# Substitutions in a minibinder against a Maritimibacter DUF1801 protein

The target was a DUF1801 domain-containing protein from Maritimibacter, possibly represented by a single domain. Its binding site comprised a patch of strands and the surrounding loops.

Target sequence: MAGKAETDDMKALAQRLVAIIHAALPDATLGQKWNAPSFAVAGRDLITLNLPPKGGQVRVIFHRGAKAKDTDTGARLIDEPEGRLTWPSDQRAIACFKLGEDIDGDWLSRVCQNWVRAAALG

Starting 93-residue minibinder: SGNEPLTEDEVVDLALRLRLAIEENIDAVAKGFYKKAGVSGLPKKEREKYLKKLMEQLDKETNKQAAKAKKGDSLYDIFKKVLGLAINEVAAQ

Modelled complex:
Amino acid sequence: MAGKAETDDMKALAQRLVAIIHAALPDATLGQKWNAPSFAVAGRDLITLNLPPKGGQVRVIFHRGAKAKDTDTGARLIDEPEGRLTWPSDQRAIACFKLGEDIDGDWLSRVCQNWVRAAALG
Amino acid sequence: SGNEPLTEDEVVDLALRLRLAIEENIDAVAKGFYKKAGVSGLPKKEREKYLKKLMEQLDKETNKQAAKAKKGDSLYDIFKKVLGLAINEVAAQ
Repeated sequence: MAGKAETDDMKALAQRLVAIIHAALPDATLGQKWNAPSFAVAGRDLITLNLPPKGGQVRVIFHRGAKAKDTDTGARLIDEPEGRLTWPSDQRAIACFKLGEDIDGDWLSRVCQNWVRAAALG
Repeated sequence: SGNEPLTEDEVVDLALRLRLAIEENIDAVAKGFYKKAGVSGLPKKEREKYLKKLMEQLDKETNKQAAKAKKGDSLYDIFKKVLGLAINEVAAQ
């Protein structure tokens, strides 16, 4: 379990990530899903944060919701050549941001924009 | 194969999938919960207070069950378990 000081640091990291994502996606609706920030576009949640109870890092989860058809064939929804995403499936991806790590805001902005564009086409 | 532990990313992904399944089925979940808790006849505003408690418990149970899961476990079986445990916990209050 994370201590009180680490919990505050986790919230601060999440707030910085939210600011970057919202700036990249000005038309997205920012809300709360399951006590975590979530970005919806056209009524569908596509980007949802995860703050693990043990702390240490915040994850940004890229998805298309429960109704979207998904596969695990290696045909990933977006091309991400830096290899920084983990892919549980073709249409679900995770970016991990550790406490104390500088955030690559340009990378995150591009991934968010590419994700939203690709999710809209399918 | 079927008894291997999940990685941390796989636990996070499973928790997402469970939450999405709950969201997709929320009307049926709420209706079944109201019957079990004996509150179907209350005004909507009062029923919503009970539903809020259920949603809080569903979040907790989702985290717990995702952390316990193994590779090869059925999403549907875990989903039913999460619903049953959370509903029973809150309805007993």

The binder's first helix crossed the strands, presenting acidic side chains to target Lys54, Arg59 and Arg92, while its first and second helices together surrounded Trp34 on a target loop. All structures and outcomes were computed predictions rather than measurements. Each mutant carried substitutions in the best binder so far, termed the parent sequence.

## Valine 12 to tyrosine and leucine 20 to valine

Relative to the parent sequence, these substitutions made the predicted interaction much weaker. Binder Val12 had rested against target Asn50, Arg59 and Ile61; tyrosine traded the last for target Pro52, suggesting a poor fit on the strands. Binder Val20 kept leucine's contacts with target Gly65 and Ala66.

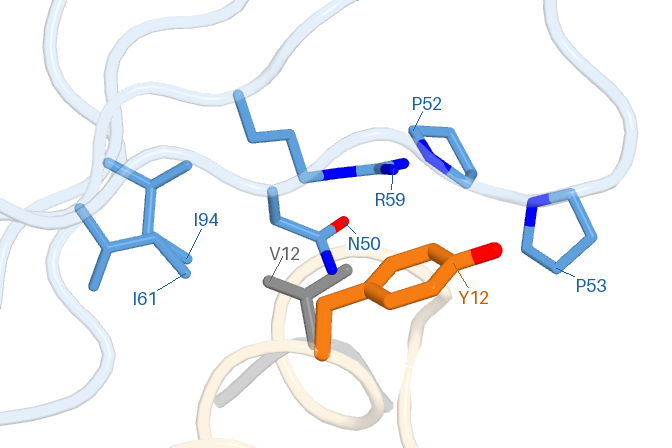
Valine 12 to tyrosine (old side chain gray, new orange), with target residues including Asn50, Pro52, Arg59 and Ile61 in blue. Here and below, any dashes link polar atoms that lie close in one sampled model; the discussion ignores those that don't recur across predictions.

## Glutamate 23 to histidine and aspartate 59 to valine

In silico, this mutant's affinity declined sharply from that of the parent sequence. Binder Glu23 and Asp59 had formed hydrogen bonds to target Trp34 and Asn35, respectively. Their loss may have mattered, but the mutant could not be placed reliably.

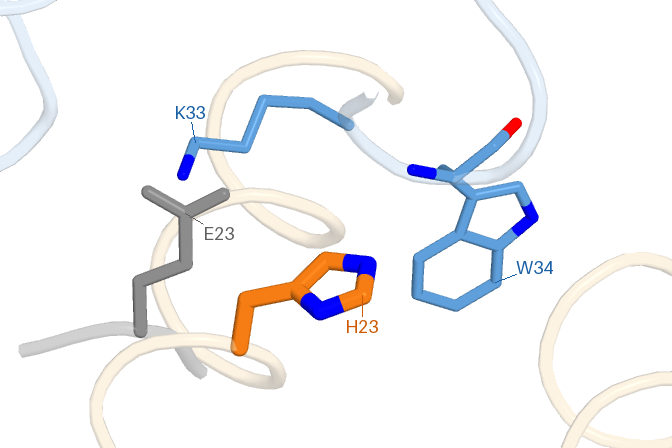
Glutamate 23 to histidine, with target Lys33 and Trp34.

## Aspartate 9 to glutamate and valine 12 to methionine

This pair was predicted to underperform the parent sequence. Binder Asp9 had made a salt bridge to target Arg59 and a hydrogen bond to target Thr86. Glutamate only grazed them, suggesting that length mattered as well as charge. Binder Met12 exchanged target Asn50 for Ile94.

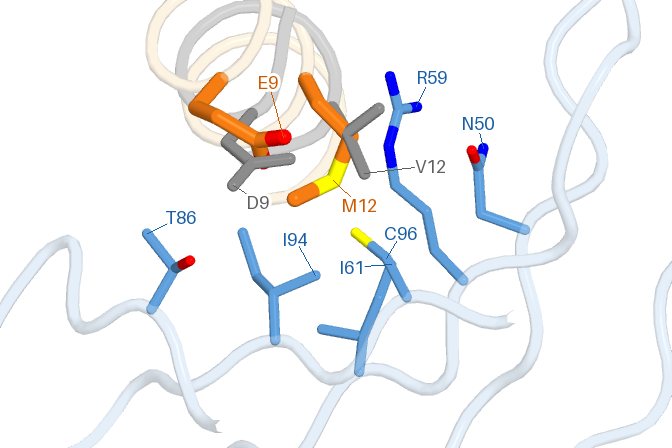
Aspartate 9 to glutamate and valine 12 to methionine, with target Asn50, Arg59, Thr86 and Ile94.

## Isoleucine 22 to tyrosine and aspartate 59 to glutamate

Compared with the parent sequence, these changes weakened the modelled interaction. Binder Ile22 had leaned against target Trp34, whereas tyrosine found no stable partner, possibly leaving the indole ring less covered. Binder Glu59 still touched that ring but lacked aspartate's hydrogen bond to target Asn35.

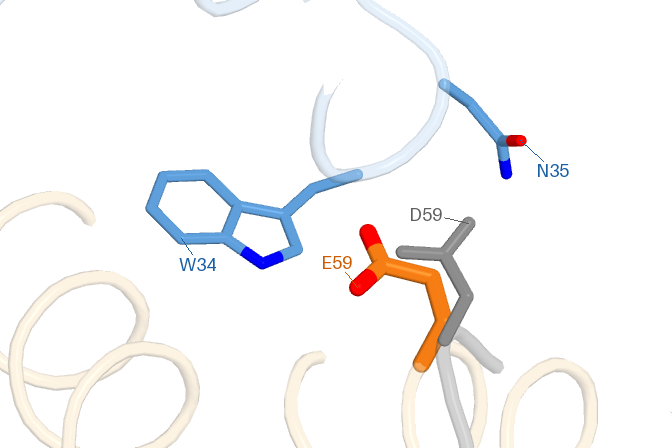
Aspartate 59 to glutamate, with target Trp34 and Asn35.

## Glutamate 24 to lysine and aspartate 59 to glutamate

This mutant's computed affinity was on par with that of the parent sequence. Binder position 24 only brushed the target with either charge. Binder Glu59 again lacked the bond to target Asn35, suggesting that it was dispensable and that binder Tyr22 had been the preceding mutant's main liability.

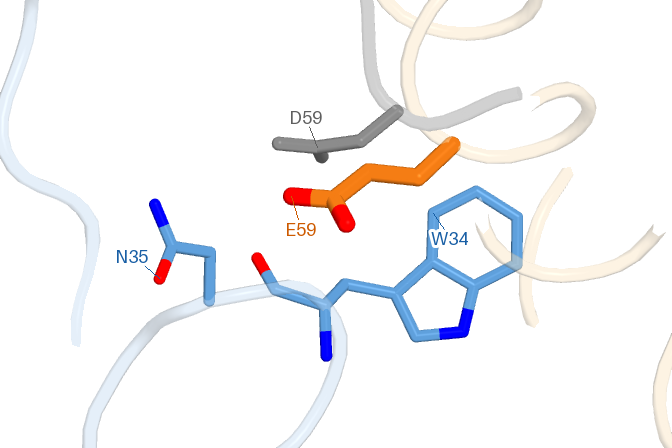
Aspartate 59 to glutamate, beside target Trp34 and Asn35.

## Leucine 16 to tyrosine and glutamate 23 to asparagine

In the predictions, this pair fell far behind the parent sequence. Binder Leu16 had contacted target His63, and binder Glu23 had bonded to target Trp34. Crowding by tyrosine or asparagine's shorter reach were possible causes, but no dependable arrangement emerged to check either.

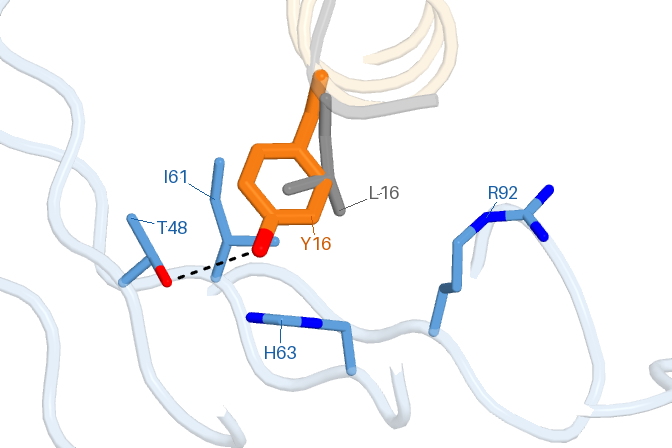
Leucine 16 to tyrosine, with target Thr48, Ile61, His63 and Arg92.

## Aspartate 13 to tyrosine and arginine 19 to leucine

Relative to the parent sequence, these substitutions greatly weakened predicted binding. Binder Asp13 had formed a salt bridge with target Arg92, which neutral tyrosine could not reproduce, and binder Arg19 had lain against target Trp34. The mutant's placement was too uncertain to assign new contacts.

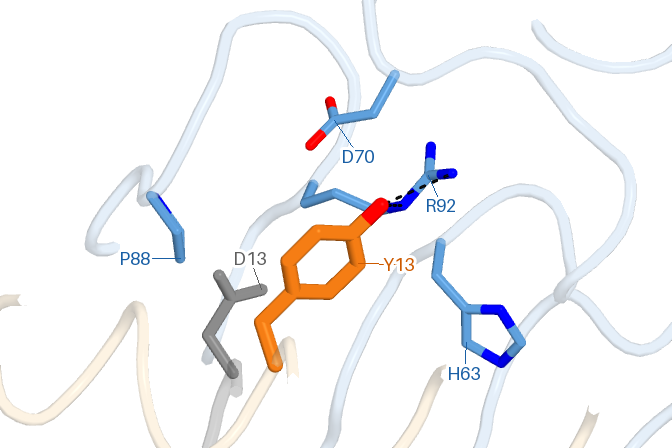
Aspartate 13 to tyrosine, with target His63, Asp70, Pro88 and Arg92.

## Aspartate 59 to asparagine and threonine 62 to isoleucine

In silico, this mutant's affinity improved over that of the parent sequence. On the binder's second helix, Asn59 stayed against target Trp34 and hydrogen-bonded to its backbone, replacing aspartate's bond to target Asn35. Binder Thr62 had lacked a consistent contact, whereas the larger, nonpolar isoleucine reached the same tryptophan, plausibly extending its hydrophobic enclosure. The two contributions could not be separated, and both substitutions were carried forward.

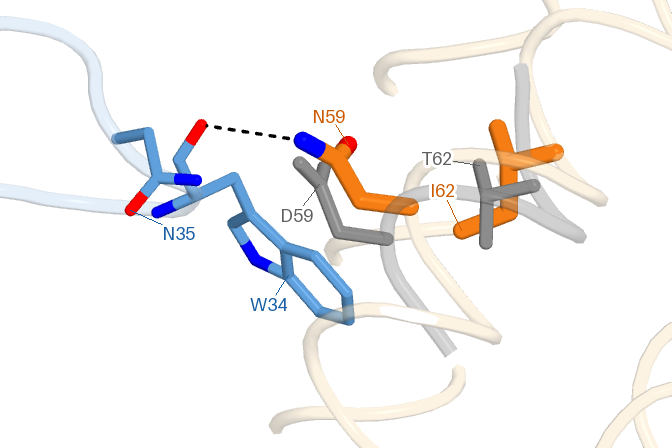
Aspartate 59 to asparagine and threonine 62 to isoleucine, with target Trp34 and Asn35.

## Aspartate 9 to glycine and arginine 19 to tyrosine

This pair was predicted to underperform the new parent sequence by a wide margin. Binder Gly9 surrendered aspartate's bonds to target Arg59 and Thr86 and may also have loosened the helix. Binder Tyr19, like arginine, contacted target Trp34.

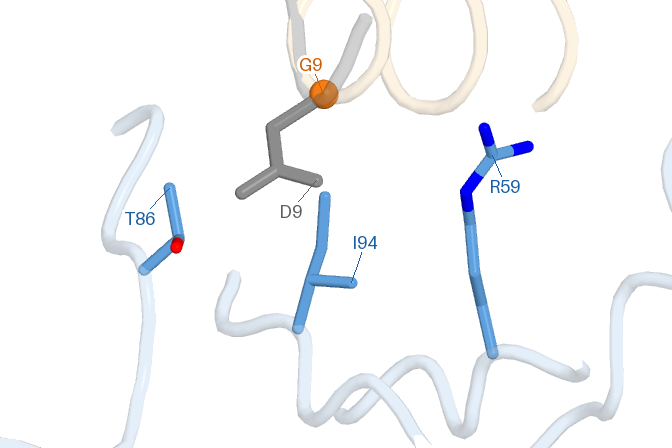
Aspartate 9 to glycine, with target Arg59, Thr86 and Ile94.

## Aspartate 13 to lysine and glutamate 24 to threonine

Against the parent sequence, these changes made the modelled interaction far weaker. No reliable binding geometry emerged. Binder Glu24 had been peripheral, but lysine at binder position 13 would be expected to turn a salt bridge with target Arg92 into repulsion.

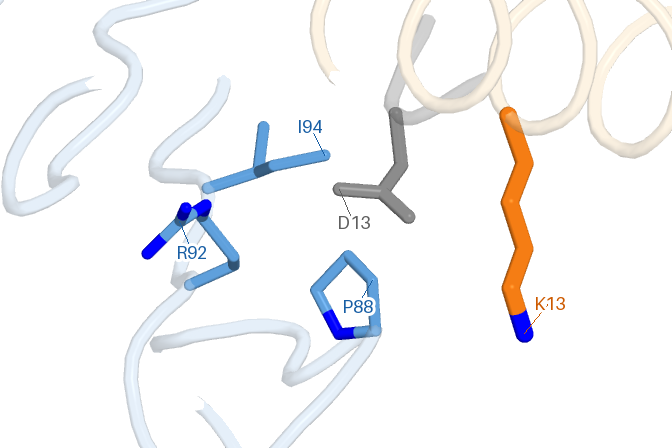
Aspartate 13 to lysine, with target Pro88, Arg92 and Ile94.

## Arginine 17 to leucine and leucine 20 to isoleucine

This mutant's computed affinity dropped steeply relative to the parent sequence. Binder Leu17 still touched target Arg92, without arginine's potentially repulsive charge, and binder Ile20 remained against target Gly65 and Ala66. The contacts did not explain the decline.

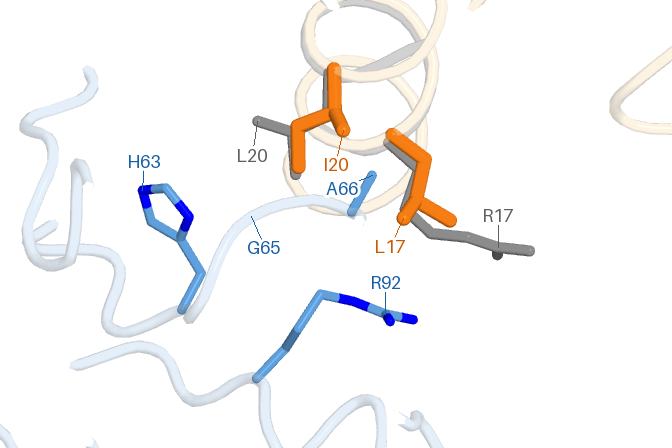
Arginine 17 to leucine and leucine 20 to isoleucine, with target Gly65, Ala66 and Arg92.

## Aspartate 13 to leucine and leucine 20 to tyrosine

The predictions placed this pair far below the parent sequence. Binder Tyr20 gained hydrogen bonds to target Ser38 and Asp45, and binder Arg17 gained a salt bridge to target Asp70. These apparently failed to offset losses that included binder Asp13's salt bridge to target Arg92 and binder Asp9's hydrogen bond to target Thr86.

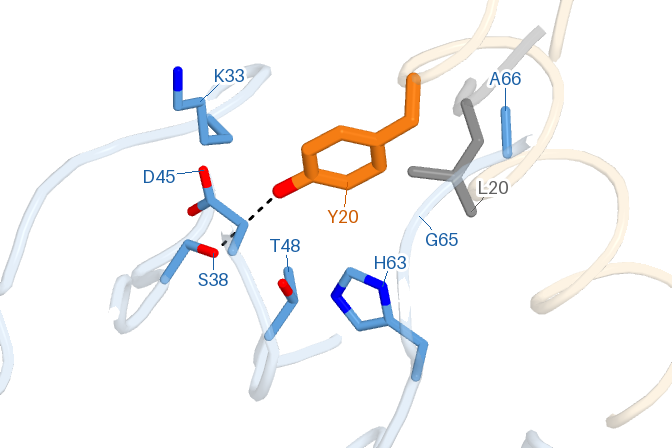
Leucine 20 to tyrosine, with target Ser38, Asp45, His63, Gly65 and Ala66.

## Leucine 16 to phenylalanine and isoleucine 62 to arginine

Relative to the parent sequence, these substitutions left predicted binding much weaker. Binder Phe16 may have been too bulky beside target His63, and binder Arg62 introduced charge where isoleucine had covered target Trp34. The modelled complex was too uncertain to distinguish these explanations.

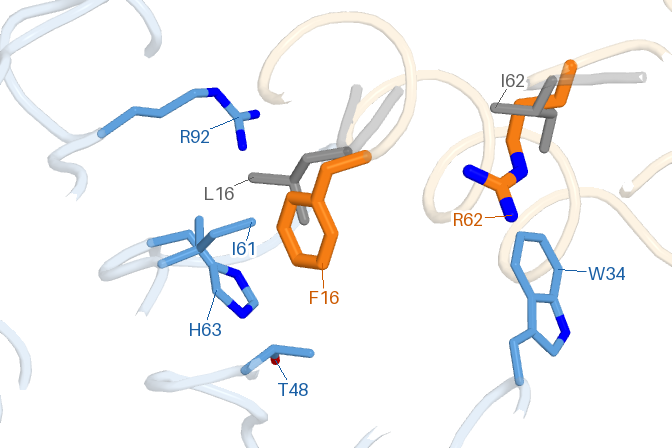
Leucine 16 to phenylalanine and isoleucine 62 to arginine, with target Trp34, Ile61 and His63.

## Arginine 17 to histidine and glutamate 23 to phenylalanine

In silico, this mutant's affinity fell far below that of the parent sequence. Its position on the target was unresolved. Binder Arg17 had rested on target Arg92, and phenylalanine could not have reproduced binder Glu23's hydrogen bond to target Trp34, so either change may have contributed.

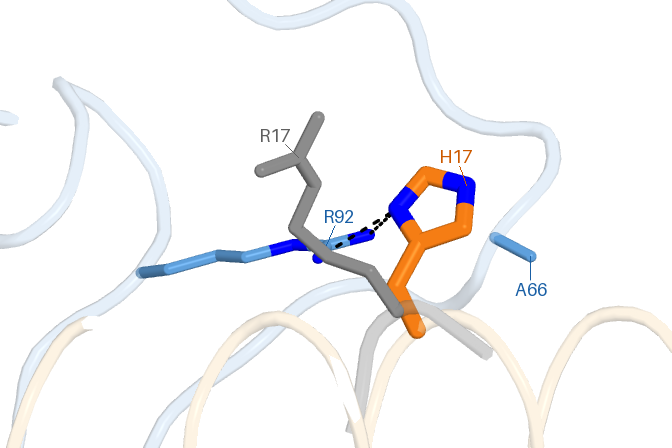
Arginine 17 to histidine, with target Ala66 and Arg92.

## Arginine 19 to lysine and methionine 55 to leucine

This pair was predicted to roughly match the parent sequence, which was retained. Both new side chains preserved their predecessors' character and contact with target Trp34, although binder Glu23 lost its packing there. These positions appeared to tolerate conservative replacement.

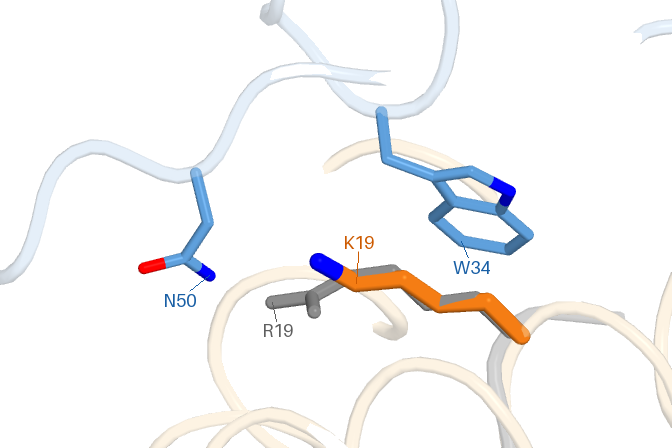
Arginine 19 to lysine, with target Trp34 and Asn50.

## Valine 12 to leucine and asparagine 59 to glutamate

Compared with the parent sequence, these changes greatly weakened the computed interaction. Binder Leu12 kept valine's partners, though perhaps with crowding, while binder Glu59 lost asparagine's hydrogen bond to the target Trp34 backbone. Glutamate had seemed tolerable in place of aspartate, so the size of the decline was not fully explained.

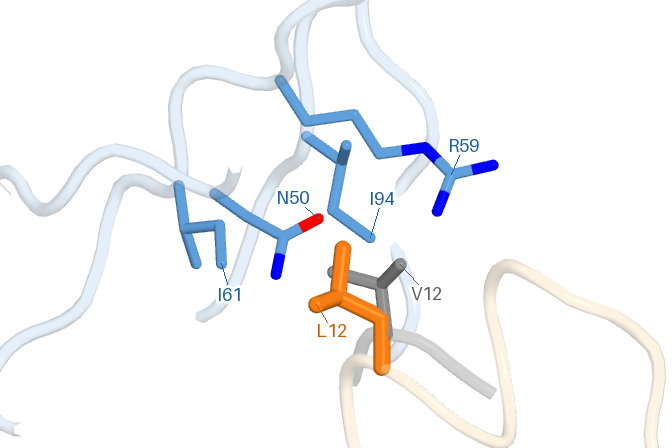
Valine 12 to leucine, with target Asn50, Arg59, Ile61 and Ile94.

## Leucine 16 to histidine and arginine 19 to methionine

This mutant's predicted affinity improved over that of the parent sequence. Binder His16 kept leucine's contact with target His63, reached target Ile61 and hydrogen-bonded to target Arg92, suggesting that a compact polar ring suited this partly polar surface. Binder Met19 replaced arginine against target Trp34 with a flexible, uncharged chain, and binder Arg17 gained a hydrogen bond to target Ser89. Both substitutions were kept, although neither was tested alone.

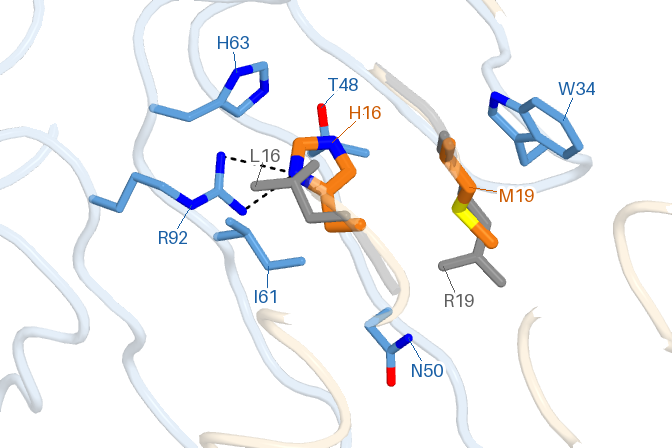
Leucine 16 to histidine and arginine 19 to methionine, with target Trp34, Ile61, His63 and Arg92.

## The resulting design and the target's preferences

The best design combined His16, Met19, Asn59 and Ile62. It was predicted to far outperform the starting binder, and its interface was modelled with confidence.

Final sequence: SGNEPLTEDEVVDLAHRLMLAIEENIDAVAKGFYKKAGVSGLPKKEREKYLKKLMEQLNKEINKQAAKAKKGDSLYDIFKKVLGLAINEVAAQ

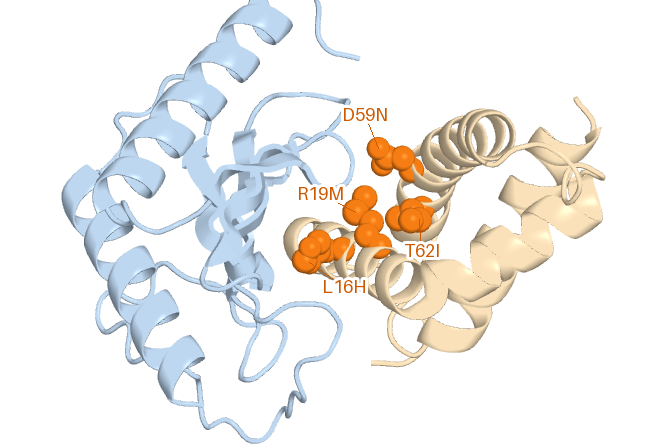
The final complex, with the target pale blue, the binder pale orange and the changed side chains as orange spheres.

The predictions favored acidic binder residues facing target Lys54, Arg59 and Arg92: Glu8, which was never varied, and the short aspartates at positions 9 and 13. Over the strands they favored a small valine at binder position 12 and a hydrogen-bonding histidine at 16, with Arg17 and Leu20 retained beside the loops. Around target Trp34, they favored a nonpolar enclosure of binder Met19, Ile22, Met55, Leu58 and Ile62, edged by polar Glu23 and Asn59.

Because substitutions were paired, individual liabilities remained inferences. The predictions argued against replacing binder Asp9, Asp13 or Glu23, enlarging Val12, placing phenylalanine or tyrosine at position 16, or exchanging the isoleucines that covered target Trp34 for tyrosine or arginine.